# Substitutions in a nanobody against a glutaredoxin domain

The target was a glutaredoxin domain-containing protein from Chromadorea, possibly one domain of a longer chain.

Target sequence: MGNSPSISGQVFDTEIRNEVNADPVVMYSKKSCGYCKMAKTLLAEAKVDFVEKELDIVAKERPDEYQQYVNGLVYVTRSTTVPQIFICGKYIGGYTELNKLKEARKLLEAVEECA

Starting nanobody (VHH): QVQLQESGGGLVQPGGSLRLSCAASGFTGSLDTMYWVRQAPEKGLEWVSTIELDDGETYYKDSVKGRFTVSRDNAKNTLYLQMNSLKPEDAAQYYCAAEGIYGVRPYPYRGQGTQVTVSS

Structure prediction before any mutation:
Amino acid sequence: MGNSPSISGQVFDTEIRNEVNADPVVMYSKKSCGYCKMAKTLLAEAKVDFVEKELDIVAKERPDEYQQYVNGLVYVTRSTTVPQIFICGKYIGGYTELNKLKEARKLLEAVEECA
Amino acid sequence: QVQLQESGGGLVQPGGSLRLSCAASGFTGSLDTMYWVRQAPEKGLEWVSTIELDDGETYYKDSVKGRFTVSRDNAKNTLYLQMNSLKPEDAAQYYCAAEGIYGVRPYPYRGQGTQVTVSS
């Protein structure tokens, strides 16, 4: 425990859970993230629709709530980098984990569980 | 490894002005956004202002809008916060903070802060 002040505050984990359960595939991303672009390309080539939640837009449109929003995301996933990908409300991980599903030919099966 | 160092804090009377500085060093090319945030005693961290490093767009908390101005000197990697018409509720430890392209932790890079005290 250091002398730095805590940056923790309210945690919007309920909002995150609602978002990831509202669509079969939800991806949290940032504008300049190369692995985010690779994940989107993978999904498009597999003809898998997805909802993108760009954290840059959240920061721009809801600056007072950005901390609570990203705290909520980290609370749900325990991951601190993008992309963060959910299929049928379940956290899959980032690009590496998504690509593993594609290579195992299990991506469409995973998506169809809640289609 | 981004390092941020704030300065310029001090004691002012209500209605006074201060200009805070934040010197950035290290791998600053990986940053996409910088912020001013503040923390009053026994309170959580409060967002104050944002500057996007790619296009220079700025945003402000409603309670400081029109009184505070964030700006940047790219040649010196320095962020400024001009604070005018200071009120007692603005008293806090002010932090310069930054965020990288891939990270999702709120304000992962942050300095040690500089104290702003507003009293008659």

The site combined target loops around Lys30 and Thr80 with helices bearing Leu55, Lys60, Gln67 and Val70. The binder's third complementarity-determining region (CDR3) lay across both, its CDR2 faced target Lys31 and Lys60, and its framework met target Ile7, Pro63 and Asp64. Numbering is sequential along each chain and follows no antibody scheme.

Structures and outcomes alike were computed, so every verdict reflects a predicted score and not a measured affinity. Each mutant was built on the best binder so far, called the reference, and compared with it.

## CDR2 and the CDR3 backbone

The first mutant changed glutamate 52 to phenylalanine in CDR2 and glycine 103 to serine in CDR3. Glu52 had no steady partner, while Gly103 made a backbone hydrogen bond to target Lys30. The pair was predicted to stabilize the complex and was carried forward. Phe52 packed against target Lys60, binder Asp55 gained a salt bridge to that lysine, and Ser103 kept the backbone bond. A ring beside lysine's hydrocarbon stem plausibly complemented the acids at its tip, although neither substitution was tested alone.

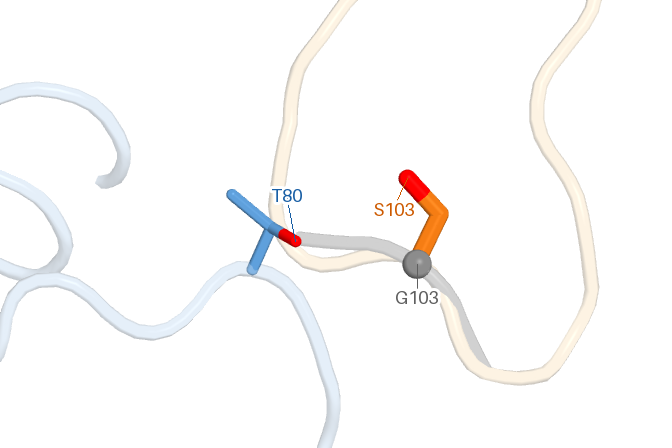
Glycine 103 to serine near target Thr80, with the old side chain gray, the new one orange and target residues blue. In every panel, a dashed line is a polar contact in that particular model; the text goes by what most predictions agree on, which may be fewer bonds.

Aspartate 54 to glutamine was combined with proline 106 to leucine. Asp54 had formed a salt bridge with target Lys31, and Pro106 had rested on target Gln67 and Val70. This mutant was inferior by the score and was dropped. Gln54 found no steady partner, and the binder shifted, with Leu106 reaching target Thr80 and Thr81. The lost charge pair and the loss of proline's rigidity may both have contributed.

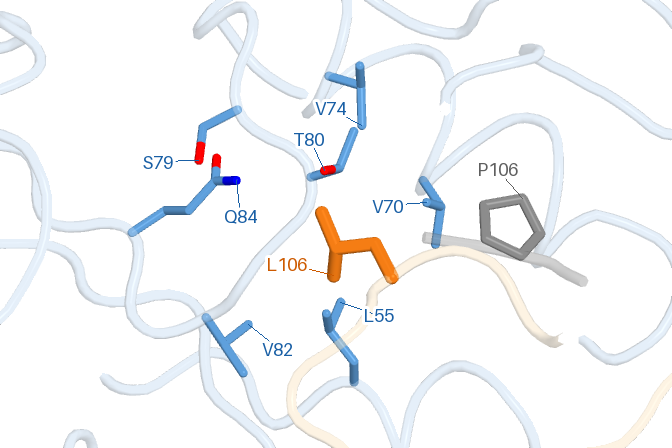
Proline 106 to leucine near target Val70, Val74 and Thr80, with the old binder superimposed on the new pose.

Another mutant carried tyrosine 35 to isoleucine and tyrosine 102 to leucine. The binder's Tyr35 had only grazed target Tyr66, whereas Tyr102 lay against the target's Cys33 and Tyr35 and bonded to its Val82 backbone. Binding was predicted to be severely impaired. No reliable pose emerged, so contacts could not show which ring was missed.

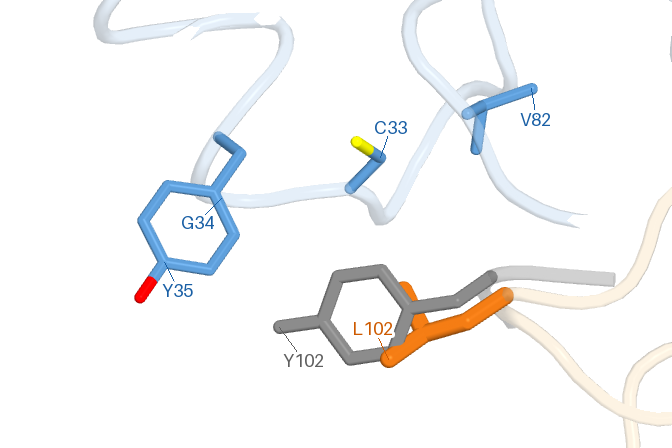
Tyrosine 102 to leucine beside target Cys33, Gly34, Tyr35 and Val82.

Glutamate 99 to valine came with arginine 105 to leucine. Glu99 had made a salt bridge to target Lys30 and a hydrogen bond to target Tyr66, while Arg105 leaned on target Thr80. The substitutions were predicted to destabilize the complex greatly, and the binder could not be placed with confidence. Valine can make neither of glutamate's polar interactions, which offered a possible explanation.

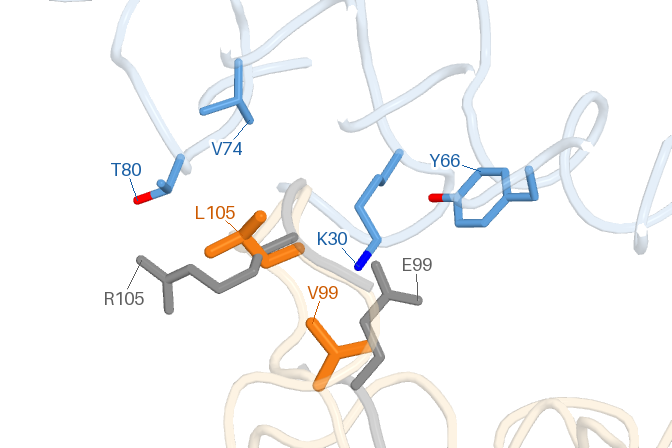
Arginine 105 to leucine and glutamate 99 to valine, with target Lys30, Tyr66, Val74 and Thr80.

Next came tyrosine 102 to arginine and valine 104 to proline. The old residues had paired their backbones with target Val82 and Thr80 respectively, and Val104 also touched target Leu55, Val70 and Leu73. The result was far inferior by the score. Arg102 kept its backbone bond but left target Cys33. Pro104 still packed against the target but, having no amide hydrogen, lost the backbone bond, probably part of the cost.

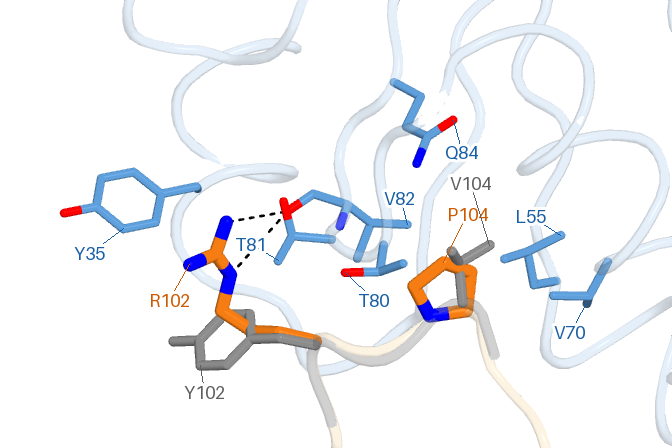
Valine 104 to proline and tyrosine 102 to arginine, near target Tyr35, Leu55, Thr80 and Val82.

## Acidic side chains and the middle of CDR3

Glutamate 57 to aspartate was paired with proline 108 to alanine. Glu57 had formed a salt bridge with target Lys60, and Pro108 had no lasting contact. This mutant was predicted to improve binding and became the reference. Asp57 kept the bridge, and Ala108 remained without a partner. Binder Phe52 now also touched target Ala59, and binder Tyr59 reached target Pro63. The shorter acid may have seated CDR2 more snugly, or alanine may have relaxed CDR3.

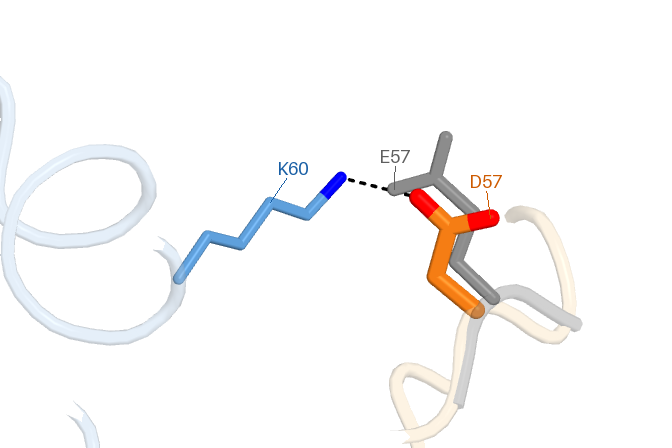
Glutamate 57 to aspartate beside target Lys60.

The following mutant changed aspartate 32 to glutamate in CDR1 and serine 103 to tyrosine. Asp32 had bridged to target Lys30 while lying near the like charge of target Asp56, and Ser103 had a backbone bond to the same lysine. The complex was predicted to be destabilized. Glu32 retained both the attraction and the repulsion, while Tyr103 traded the bond for packing on target Thr80 and Thr81. The ring may have been too bulky for this part of the loop.

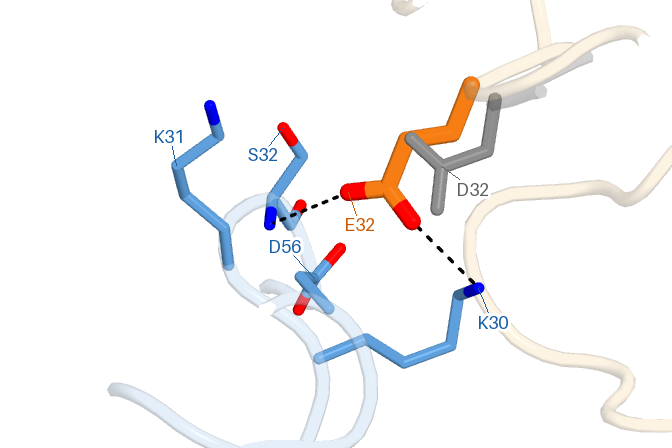
Aspartate 32 to glutamate among target Lys30, Lys31, Ser32 and Asp56.

Aspartate 32 to lysine was then tried with valine 104 to isoleucine. Asp32 had sat near target Lys30 and Asp56, and Val104 against target Leu55 and Thr80. By the score, the mutant was far inferior. Lys32 paired with target Asp56 in place of Lys30, and Ile104 extended to target Leu73 and Val74, but binder Ile101 lost its contact with target Ser32. The added contacts apparently could not make up for disturbing the target's Lys30 loop.

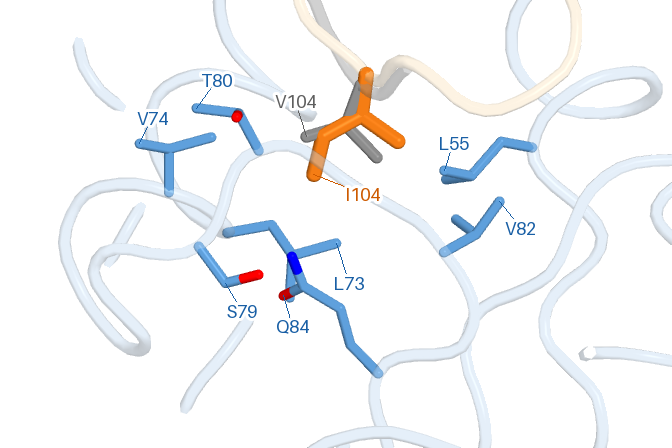
Valine 104 to isoleucine near target Leu55, Leu73, Val74 and Thr80.

Isoleucine 101 to valine accompanied serine 103 to tryptophan. Ile101 had packed against target Ser32, close to the backbone bond from Ser103 to target Lys30. The pair was predicted to impair binding strongly. Val101 preserved its contact, but Trp103 lost the bond and only brushed the target, again suggesting a poor fit for a large ring.

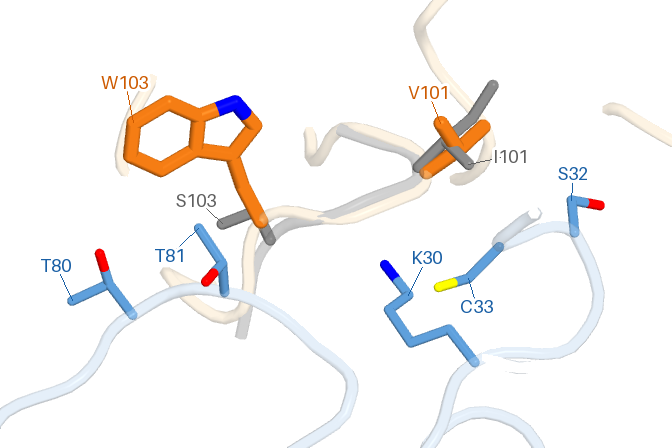
Isoleucine 101 to valine and serine 103 to tryptophan, with target Lys30, Ser32, Cys33, Thr80 and Thr81.

Tyrosine 102 to leucine was revisited, now with serine 103 to glycine. Tyr102 had contacted target Cys33 and Val82, and Ser103 target Lys30. This combination proved inferior by the score. Both new residues kept those contacts, including the backbone bonds, so the contacts did not explain the decline.

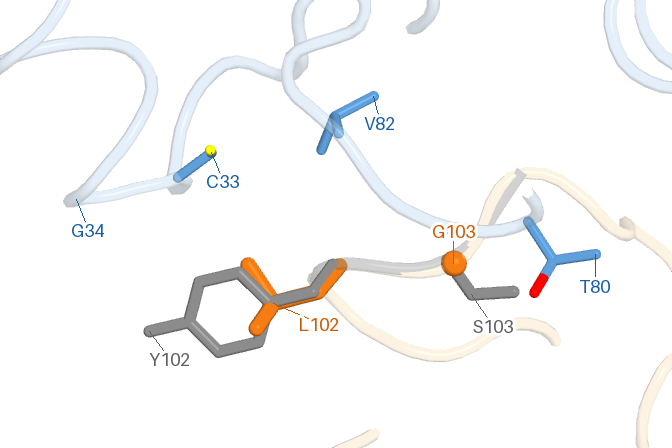
Tyrosine 102 to leucine and serine 103 to glycine, with target Cys33, Gly34, Thr80 and Val82.

## The edge at target Tyr66 and Gln67

Tyrosine 35 to threonine was joined by tyrosine 107 to methionine. Binder Tyr35 had lightly touched target Tyr66, and Tyr107 had lain against target Gln67. The substitutions were predicted to destabilize the complex. Thr35 made no steady contact, and Met107 turned to target Ile7. The rings may have supported this edge better than their replacements, though their separate roles were unresolved.

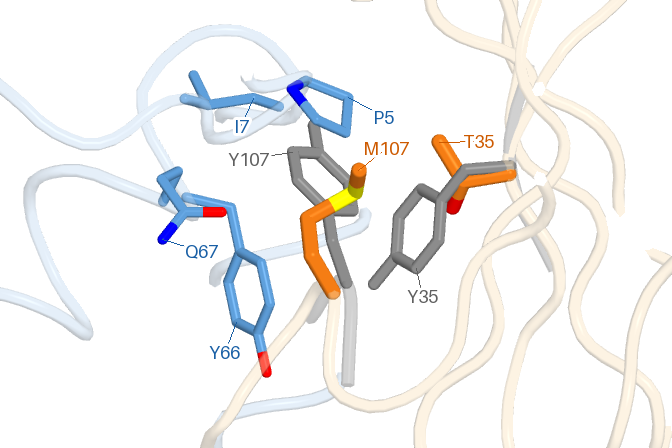
Tyrosine 107 to methionine and tyrosine 35 to threonine, with target Pro5, Ile7, Tyr66 and Gln67.

## The patch around target Lys60

One mutant combined aspartate 55 to tyrosine with glycine 100 to phenylalanine. Asp55 had paired with target Lys60, and Gly100 had a backbone bond to target Lys30. A large impairment of binding was predicted. Phe100 kept its bond, but Tyr55 engaged target Lys31 and Asp56, and binder Phe52 slid off target Ala59 and Lys60. Disruption of the cluster around that lysine was a likely cause.

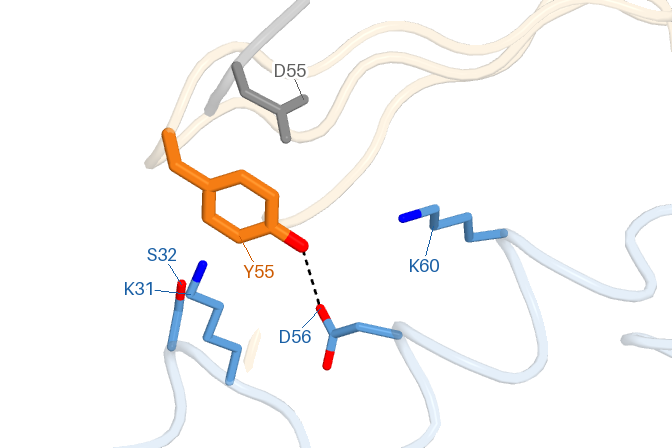
Aspartate 55 to tyrosine among target Lys31, Ser32, Asp56 and Lys60.

Aspartate 57 to lysine was tested with isoleucine 101 to aspartate. Asp57 had bridged to target Lys60, and Ile101 had rested on target Ser32. The mutant was far inferior by the score. Lys57 had no steady partner, binder Asp55 lost its own bridge, and Asp101 made only glancing contacts. Repulsion from target Lys60 and the replacement of a packing group by a charge could each have been costly.

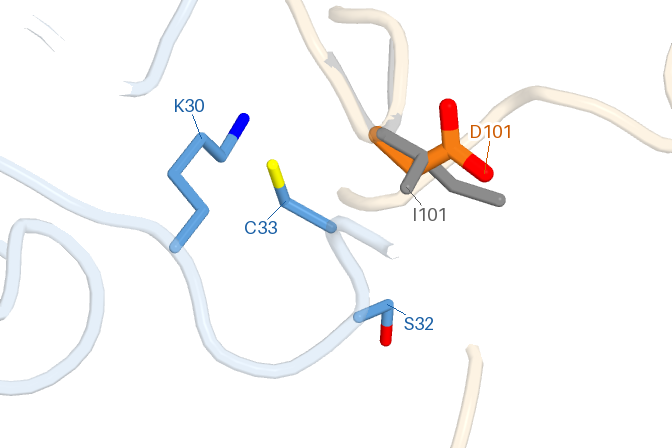
Isoleucine 101 to aspartate beside target Lys30, Ser32 and Cys33.

Phenylalanine 52 to methionine and tyrosine 59 to glutamate followed. Both rings had flanked target Lys60, with Phe52 also on target Ala59 and Tyr59 on target Pro63. Together the substitutions were predicted to destabilize the complex markedly. Met52 moved to target Asp56, Glu59 kept only the lysine contact, and binder Asp55 lost its salt bridge. The rings may therefore have helped to hold the lysine near its acidic partners.

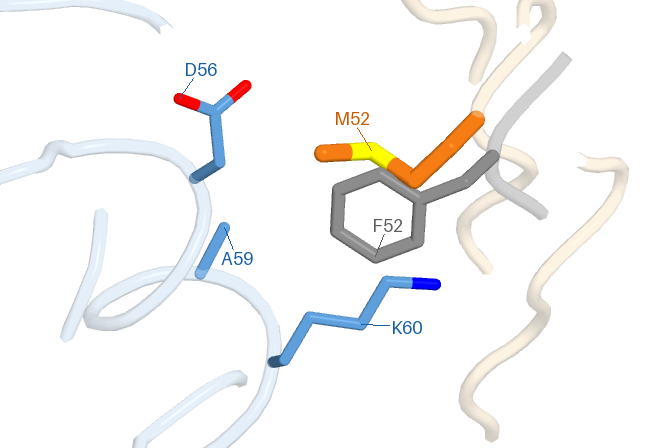
Phenylalanine 52 to methionine near target Asp56, Ala59 and Lys60.

Phenylalanine 52 to methionine was also paired with aspartate 55 to arginine. Both old residues had engaged target Lys60, one by packing and one by charge. This mutant was much inferior by the score. Met52 scarcely reached the target, Arg55 approached the like charge of target Lys31, and binder Asp57 lost its bridge. A positive side chain appeared ill suited to this lysine-rich surface.

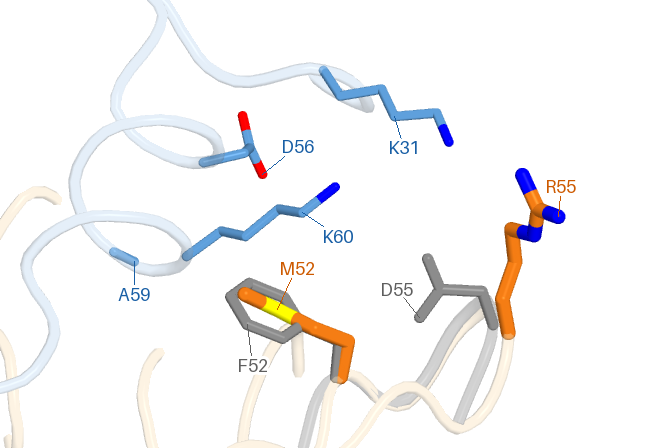
Phenylalanine 52 to methionine and aspartate 55 to arginine, with target Lys31, Asp56, Ala59 and Lys60.

Tyrosine 59 to glutamate was next combined with serine 103 to tyrosine. Tyr59 had covered target Lys60 and Pro63, and Ser103 had bonded to target Lys30. The pair was predicted to impair binding greatly. Glu59 gained a salt bridge to target Lys60 and Tyr103 kept the backbone bond, but the binder shifted, and its Phe52 left target Ala59 and Lys60. The new charge pair seemingly could not compensate for the altered packing.

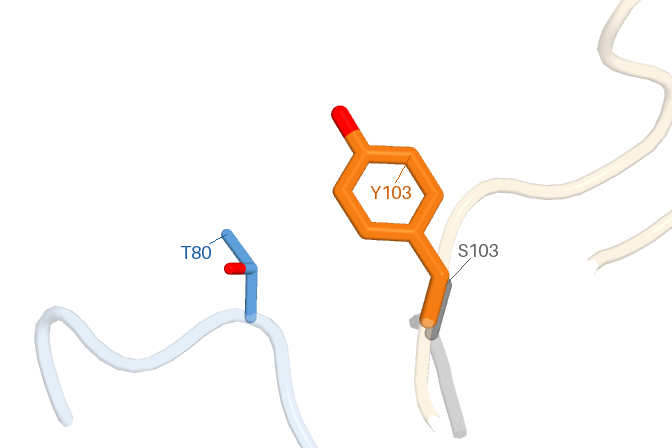
Serine 103 to tyrosine beside target Thr80.

## Target Thr80 and the lysines across the site

Aspartate 55 to glutamine came with arginine 105 to serine. Asp55 had bridged to target Lys60, and Arg105 had lain along target Thr80. The score placed this mutant far below the reference. Gln55 merely skimmed target Lys31, and Ser105 hardly reached the threonine. Loss of charge at one position and of reach at the other may both have mattered.

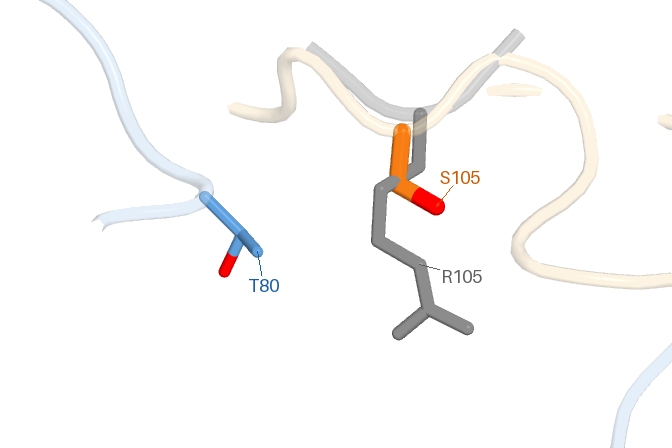
Arginine 105 to serine beside target Thr80.

Glycine 100 to leucine came with arginine 105 to leucine. Gly100 had made a backbone bond to target Lys30, and Arg105 had packed against target Thr80. The mutant was superior by the score and became the reference. Both leucines kept these interactions, so no new contact explained the gain. Leucine may have supplied the nonpolar packing of arginine's stem with less flexibility, but neither substitution could be credited alone. Its acceptance at position 105 also suggested that losing Glu99 had been the main problem in the earlier mutant containing Leu105.

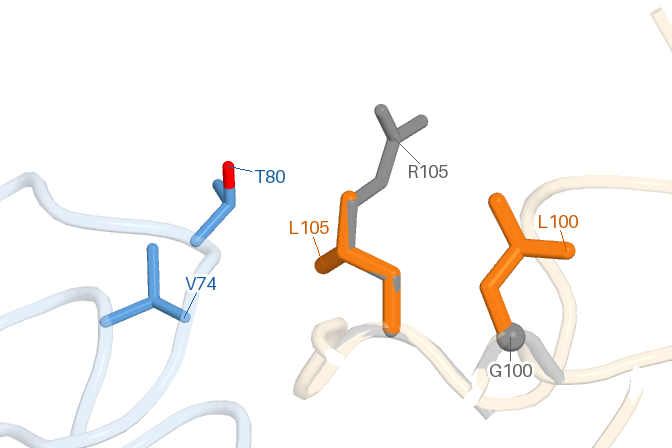
Arginine 105 to leucine and glycine 100 to leucine, with target Val74 and Thr80.

## The interface as a whole

This last reference was the best design, far superior to the start by the score and with a confidently predicted interface. It carried glutamate 52 to phenylalanine, glutamate 57 to aspartate, glycine 100 to leucine, glycine 103 to serine, arginine 105 to leucine and proline 108 to alanine.

Final nanobody: QVQLQESGGGLVQPGGSLRLSCAASGFTGSLDTMYWVRQAPEKGLEWVSTIFLDDGDTYYKDSVKGRFTVSRDNAKNTLYLQMNSLKPEDAAQYYCAAELIYSVLPYAYRGQGTQVTVSS

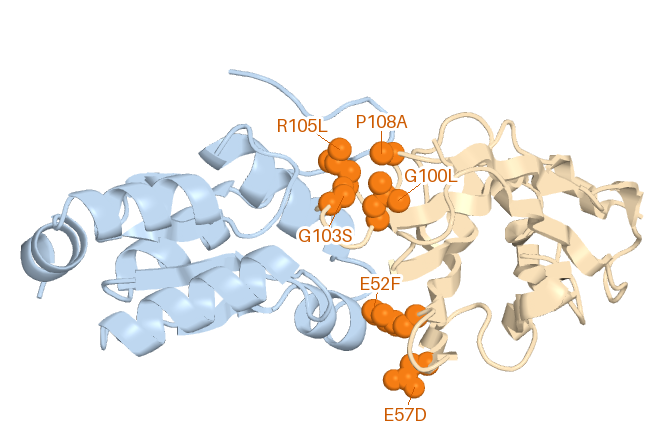
The final complex, with the target pale blue, the binder pale orange and side chains that differ from the start as orange spheres.

Because substitutions came in pairs, preferences at single positions remained inferences. In CDR2, the predictions favored acids supported by aromatic rings: binder Asp54 facing target Lys31, and binder Asp55, Asp57, Phe52 and Tyr59 surrounding target Lys60. They also favored keeping binder Asp32 and Glu99 as partners for target Lys30.

In CDR3, the favored design used backbone hydrogen bonds, from positions 100, 101 and 103 to target Lys30 and from Tyr102 and Val104 to target Val82 and Thr80. It had a small serine at 103, aliphatic side chains at 100, 101, 104 and 105, and Pro106 and Tyr107 against the helix bearing target Gln67. The predictions disfavored mutants that neutralized or reversed the lysine-facing acids, removed interface rings, put a bulky ring at 103 or placed proline at 104, even when new contacts appeared in exchange.